A minibinder against the long helix of survivin

A phenylalanine, flanked by lysines and glutamates, stood out midway along the helical site on human survivin (baculoviral IAP repeat-containing protein 5). The structures and binding effects described here were a prediction model's presumably sensible guesses, and none was measured.

Target sequence: MGAPTLPPAWQPFLKDHRISTFKNWPFLEGCACTPERMAEAGFIHCPTENEPDLAQCFFCFKELEGWEPDDDPIEEHKKHSSGCAFLSVKKQFEELTLGEFLKLDRERAKNKIAKETNNKKKEFEETAKKVRRAIEQLAAMD

Starting binder: GSEEDKKEDTKQLLIILLKAFYNFFMFVKKEDDKIDDPDDADKIFEELFYFAYGIFKSQVDEFGSKEVKKEFKKVTKKILN

Predicted structure:
């Protein structure tokens, strides 16, 4: 049991909390990407009906799926989100000073805003591309 | 397909783009309010605004009739104020 007195928003900083999110995870003992190894790399399990192995870093919010038994979660995290500051944290959560923790949580909040704005940016780009294609098709339909 | 139908359809497509730009702009303004550091907020807002406005303006300038360009310019000034 983690530290149940922590606010819910901060609980993902606890490795045991991240481990507890893994439900029906198919890669258990003998695999490289066990729930413990996934959690050590910062991942939480975020399954959907179409993506039952979807995992997301609690800190940088990068989502990864298509896991295979011998995938190394730390190496996959580095490969797909090399700028994630969680990968550089060498202290256990309990070893952080309050100031160090609040600096990390502020960075985490900025990462969440960046993720959401990037998603909205992509949505706008797709709409603009569809509009352009549709107008060009109208012009070609003489 | 008359030419009048094509002009009206093009206008309707540009209205879809205007609505998408408006929604994106309002989202960015809402996120800007959440950022504690005003220097970070100004940088993020400016970069995202110029990205979206550039795409929007480019398509209106390229495809819009003279009237549509004038109308959309007035509407965007209202949105940004």
């Amino acid at each position: 049991m983690g530290a149940p007195t922590l606010p819910p928003a901060w609980q993902p900083f606890l490795k045991d909390h991240r481990i507890s999110t893994f439900k029906n995870w198919p890669f258990l003992e003998g695999c490289a990407c066990t729930p413990e190894r996934m959690a050590e790399a910062g991942f939480i399990h975020c399954p959907t009906e179409n993506e039952p192995d979807l995992a997301q870093c609690f800190f940088c919010f990068k989502e990864l799926e298509g896991w295979e038994p011998d995938d190394d979660p730390i190496e996959e995290h580095k490969k797909h989100s090399s700028g994630c500051a969680f990968l550089s944290v060498k202290k256990q959560f309990e070893e952080l000073t309050l100031g160090e923790f609040l600096k990390l949580d502020r960075e985490r909040a900025k990462n969440k805003i960046a993720k959401e704005t990037n998603n909205k940016k992509k949505e706008f780009e797709e709409t603009a591309k569809k509009v352009r294609r549709a107008i060009e098709q109208l012009a070609a339909m003489d | 397909g008359s030419e009048e139908d094509k002009k009206e359809d093009t206008k309707q497509l540009l209205i879809i783009l205007l609505k998408a730009f408006y929604n994106f702009f309002m989202f960015v303004k809402k996120e800007d309010d959440k950022i504690d550091d005003p220097d970070d907020a100004d940088k993020i807002f400016e970069e995202l605004f110029y990205f979206a406005y550039g795409i929007f303006k480019s398509q209106v300038d390229e495809f819009g009739s003279k009237e549509v360009k004038k109308e959309f310019k007035k509407v965007t000034k209202k949105i940004l104020n």

Below, residues numbered above 100 belong to the target, and all others to the 81-residue binder. At the start, two binder helices lay along the site, with L17, A20, F21 and F24 of the first and A52 and I55 of the second surrounding the target's F124. Toward one end, T10, L13, L14 and F63 covered I135, and E62 paired with R132. At the other, D40 paired with K110.

1. With F25→M + D32→N, the modelled interface improved, and this mutant became the best design so far. Neither position, both in the first helix, touched the target consistently before or after. Some packing elsewhere even disappeared, including I16 against V131 and L48 against T117, so the contacts did not explain the gain.

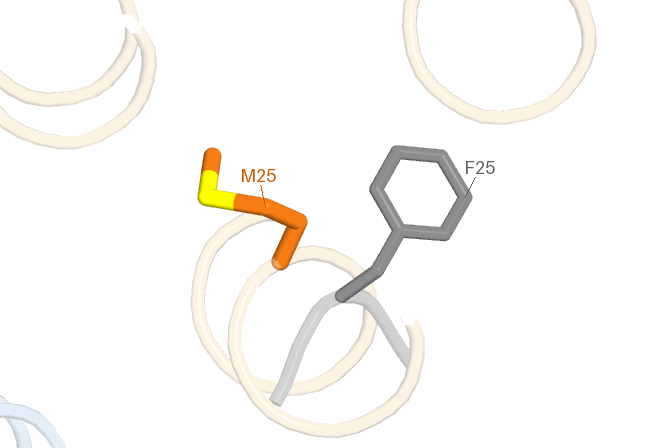
The binder's F25→M change, with the old side chain gray and the new one orange; target residues, blue in close-ups, are too distant to appear here. Only one of the repeated predictions is pictured each time, with dashes for its possible hydrogen bonds; the text goes by what most predictions agree on, which may be fewer bonds.

2. T10→V + F27→K + A52→W + Q59→A made the modelled interface deteriorate sharply, and the mutant was dropped. Previously, T10 had touched I135, F27 had covered E116, T117 and K120, A52 had met F124, and Q59 had hydrogen-bonded to the backbone of A128. Now the binder could not be placed reliably. Tryptophan may have been too bulky for the space beside F124, but any of the four changes could have contributed.

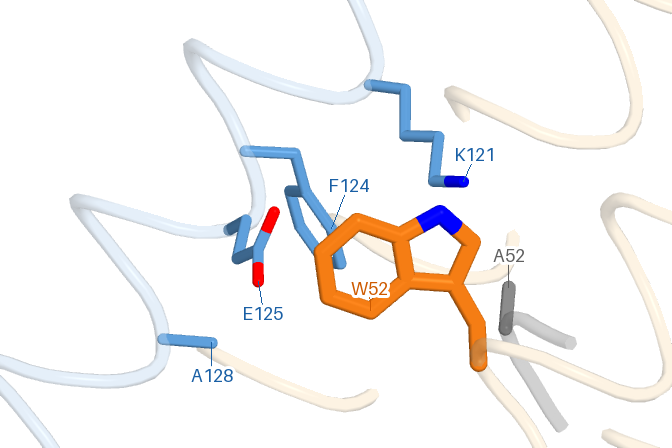
The binder's A52→W change, with target residues K121, F124, E125 and A128.

3. The modelled interface improved with D9→I + D37→P + D40→E + F56→V, and all four were carried forward. In the first helix, I9 offered L138 a nonpolar partner in place of an acid. In the second, E40 preserved the salt bridge to K110, and V56 met F124, which F56 had not steadily touched. Loop position 37 stayed off the target. S58 also gained a hydrogen bond to R132, while F21 left F124. Better-matched hydrophobic packing was a plausible cause, though no single change could be credited.

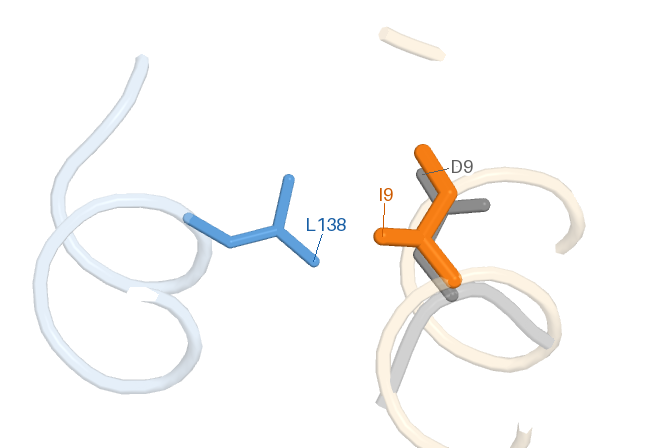
The binder's D9→I change beside target residue L138.

4. Under E31→D + S58→G + Q59→M + S65→D, the modelled interface deteriorated, so the best design so far stood. D31 still held a negative charge near E116, and loop position 65 remained out of contact. In the second helix, G58 lost the hydrogen bond to R132, while M59 lay against V131 and R132 without glutamine's bond to the A128 backbone. F27 also parted from T117, and K34 from I113. Which loss mattered was unclear.

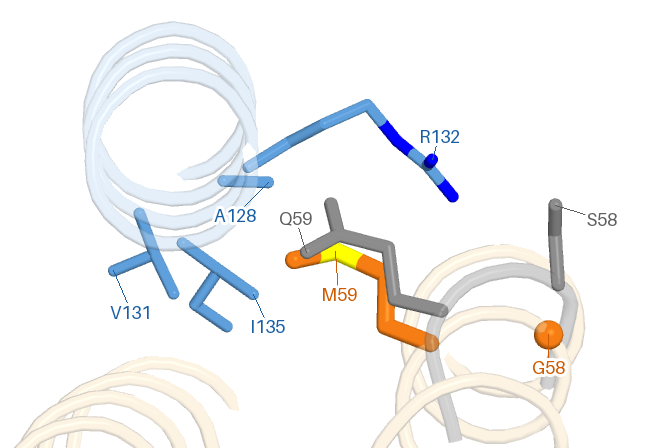
The binder's Q59→M + S58→G changes, with target residues A128, V131, R132 and I135.

5. F27→Y + S58→G left the modelled interface about the same and was not kept. Y27 retained the contacts with T117 and K120, though not E116, and G58 only grazed R132. This suggested that another aromatic ring could serve at position 27 and that the serine's hydrogen bond was dispensable.

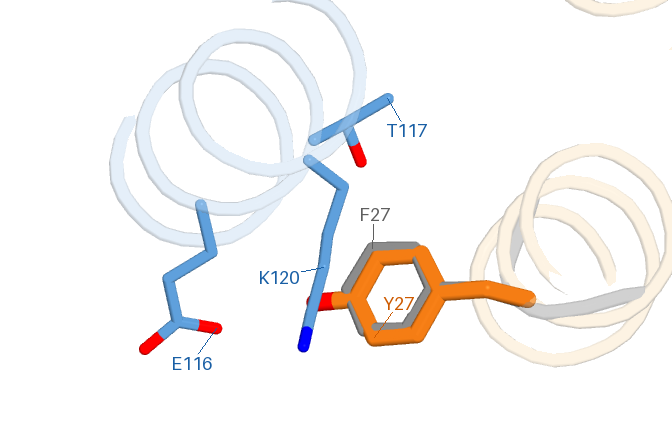
The binder's F27→Y change, with target residues E116, T117 and K120.

6. The modelled interface held level with T10→M + L14→M + L17→M + A20→N, and these first-helix changes were set aside. M10 reached L138 as well as I135, and M14 stayed on I135. M17 kept V131 but lost F124 and A128, whereas N20 added a hydrogen bond to the F124 backbone. Gains and losses may have cancelled.

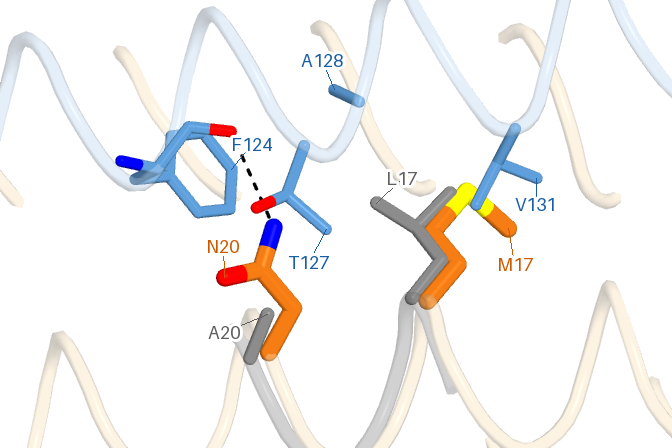
The binder's A20→N + L17→M changes, with target residues F124, T127, A128 and V131.

7. Q59→E made little difference to the modelled interface and was not retained. Glutamate formed a salt bridge with R132 but, lacking an amide donor, gave up the bond to the A128 backbone. The S58 bond to R132 also vanished. The new charge pair apparently did no more than replace what was lost.

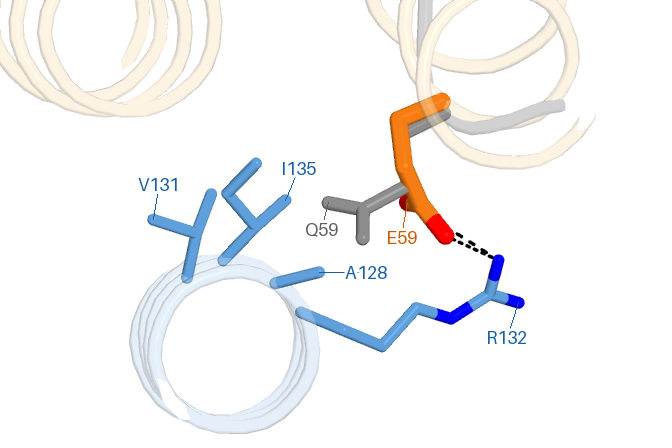
The binder's Q59→E change, with target residues A128, V131, R132 and I135.

8. After S58→R, the modelled interface was essentially unchanged, and serine stayed. Arginine found no lasting partner where serine had bonded to R132, although F63 now leaned on that target residue. Again, the hydrogen bond seemed to count for little.

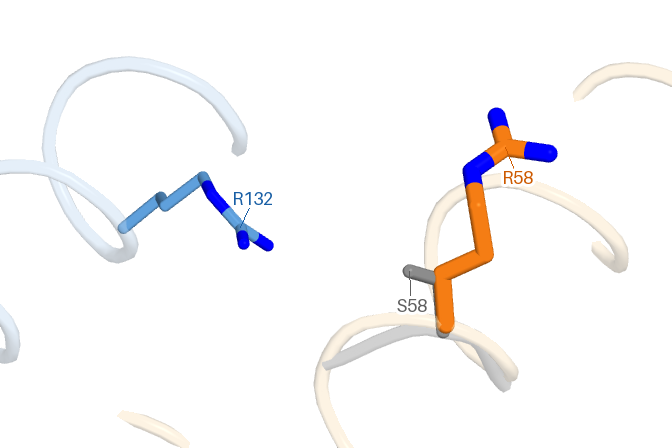
The binder's S58→R change beside target residue R132.

9. With I35→K, the modelled interface neither improved nor deteriorated appreciably, and the change was discarded. At the end of the first helix, lysine gave up isoleucine's packing against I113. The neighboring D36 gained a salt bridge to R106, which may have compensated.

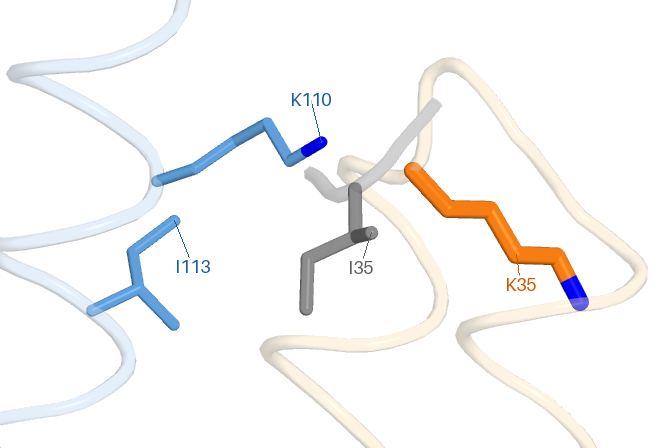
The binder's I35→K change, with target residues K110 and I113.

10. Q59→I also left the modelled interface much as it was, and glutamine remained. Isoleucine still rested against R132, but its side chain could not bond to the A128 backbone. Like the glutamate mutant, it suggested that this bond was optional.

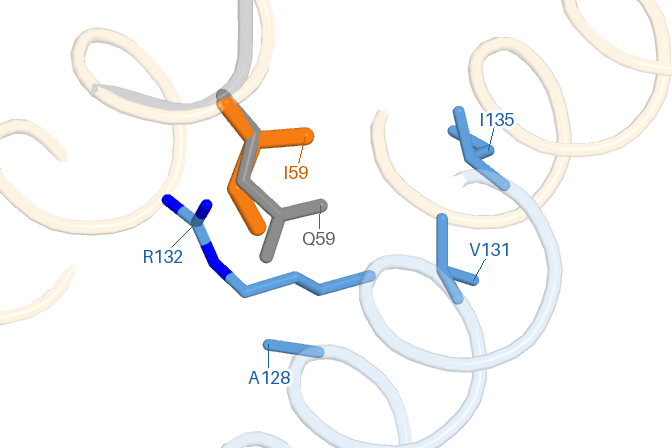
The binder's Q59→I change, with target residues A128, V131, R132 and I135.

11. D36→L improved the modelled interface and joined the best design so far. In the loop after the first helix, aspartate had only brushed K110, whereas leucine packed against it. I35 gained contacts with A109 and K110, N32 hydrogen-bonded to T117, and the like charges of E31 and E116 were no longer close. Lysine has a long hydrocarbon stem beneath its charge, and covering it probably helped seat this end of the binder.

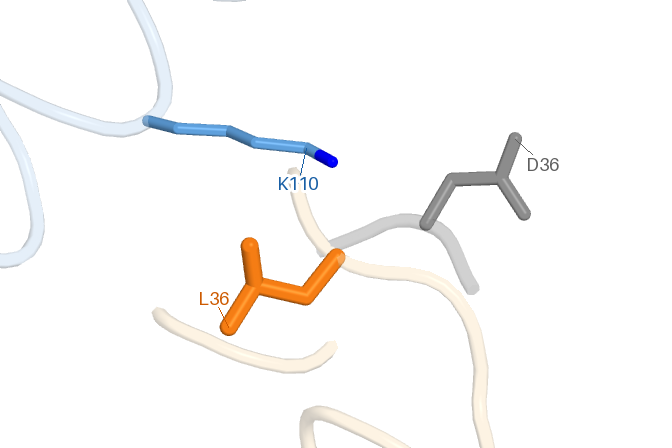
The binder's D36→L change beside target residue K110.

12. The modelled interface stayed roughly level with S58→W, which was not adopted. Tryptophan lay against R132 instead of hydrogen-bonding to it, and E62 lost its salt bridge to the same arginine. The added packing seemed to bring no net benefit.

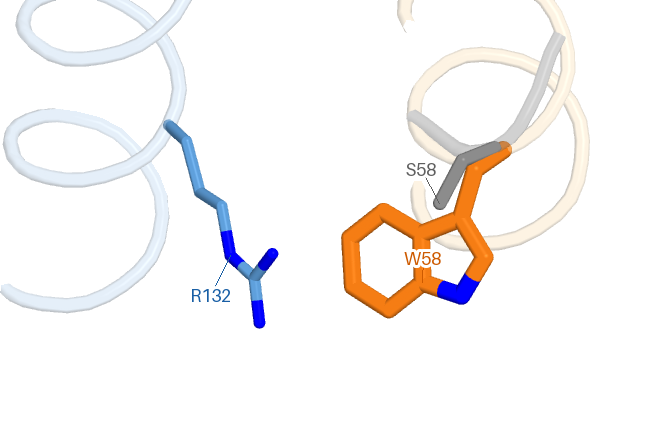
The binder's S58→W change beside target residue R132.

13. With I16→P + L17→I + N32→F + E40→Y, the modelled interface deteriorated severely, and none was kept. P16 lost light contacts with T127 and V131, and I17 held A128 but not F124 or V131. F32 traded the T117 hydrogen bond for packing against I113 and T117, while Y40 forfeited the K110 salt bridge. Proline lacks the backbone hydrogen that a helix needs and may have distorted the first helix, but its effect was not isolated.

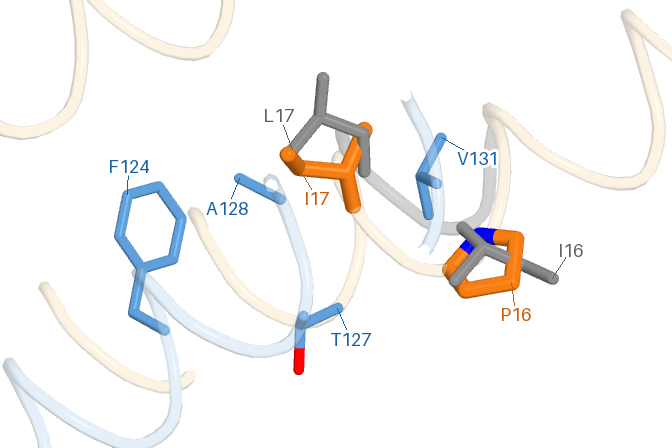
The binder's L17→I + I16→P changes, with target residues F124, T127, A128 and V131.

14. F24→G caused the modelled interface to deteriorate, so phenylalanine stayed. Its ring had spanned K120, K121 and F124 from the first helix, whereas glycine held none of them. New contacts from F21 to F124 and from V28 to K120 did not make up the difference. Lost packing at the center was the likely cause, perhaps compounded by glycine's tendency to loosen helices.

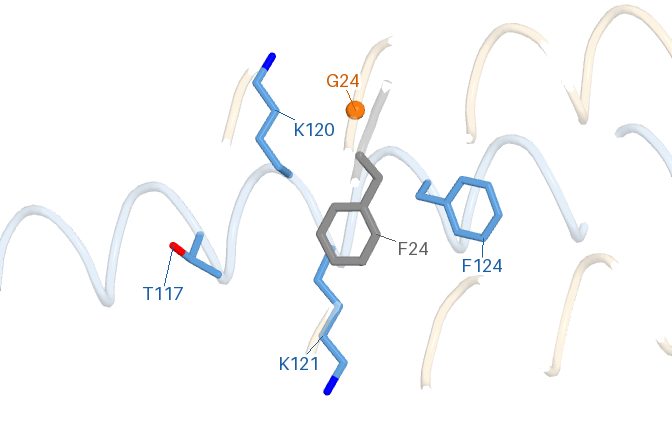
The binder's F24→G change, with target residues T117, K120, K121 and F124.

The best design overall was mutant 11, carrying D9→I + F25→M + D32→N + D36→L + D37→P + D40→E + F56→V. Its modelled interface was greatly improved over the start and was predicted with confidence.

Final binder: GSEEDKKEITKQLLIILLKAFYNFMMFVKKENDKILPPDEADKIFEELFYFAYGIVKSQVDEFGSKEVKKEFKKVTKKILN

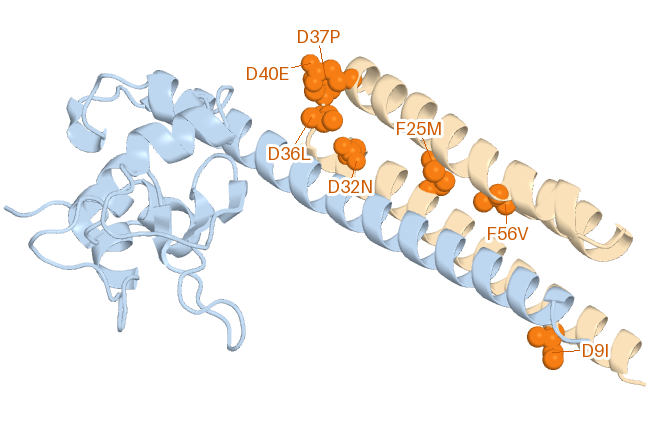
The final complex, with the target pale blue, the binder pale orange and side chains that differ from the start as orange spheres.

Taken together, the predictions favored a long, mostly nonpolar binder face. At its center, L17, A20, F24, A52, I55 and V56 enclosed the target's F124, with the most direct evidence supporting a large side chain at position 24. At one end, I9, T10, L13, L14 and F63 covered I135 and L138. Toward the other, an aromatic ring at 27 lay over T117 and K120, and K110 was best served by leucine at 36 alongside an acid at 40. Positions 58 and 59, near R132, tolerated varied side chains without gain. The predictions argued against stripping the ring from position 24 and, less certainly because other changes came with them, against proline within the first helix, bulk at 52, lysine at 27 and loss of the acid at 40.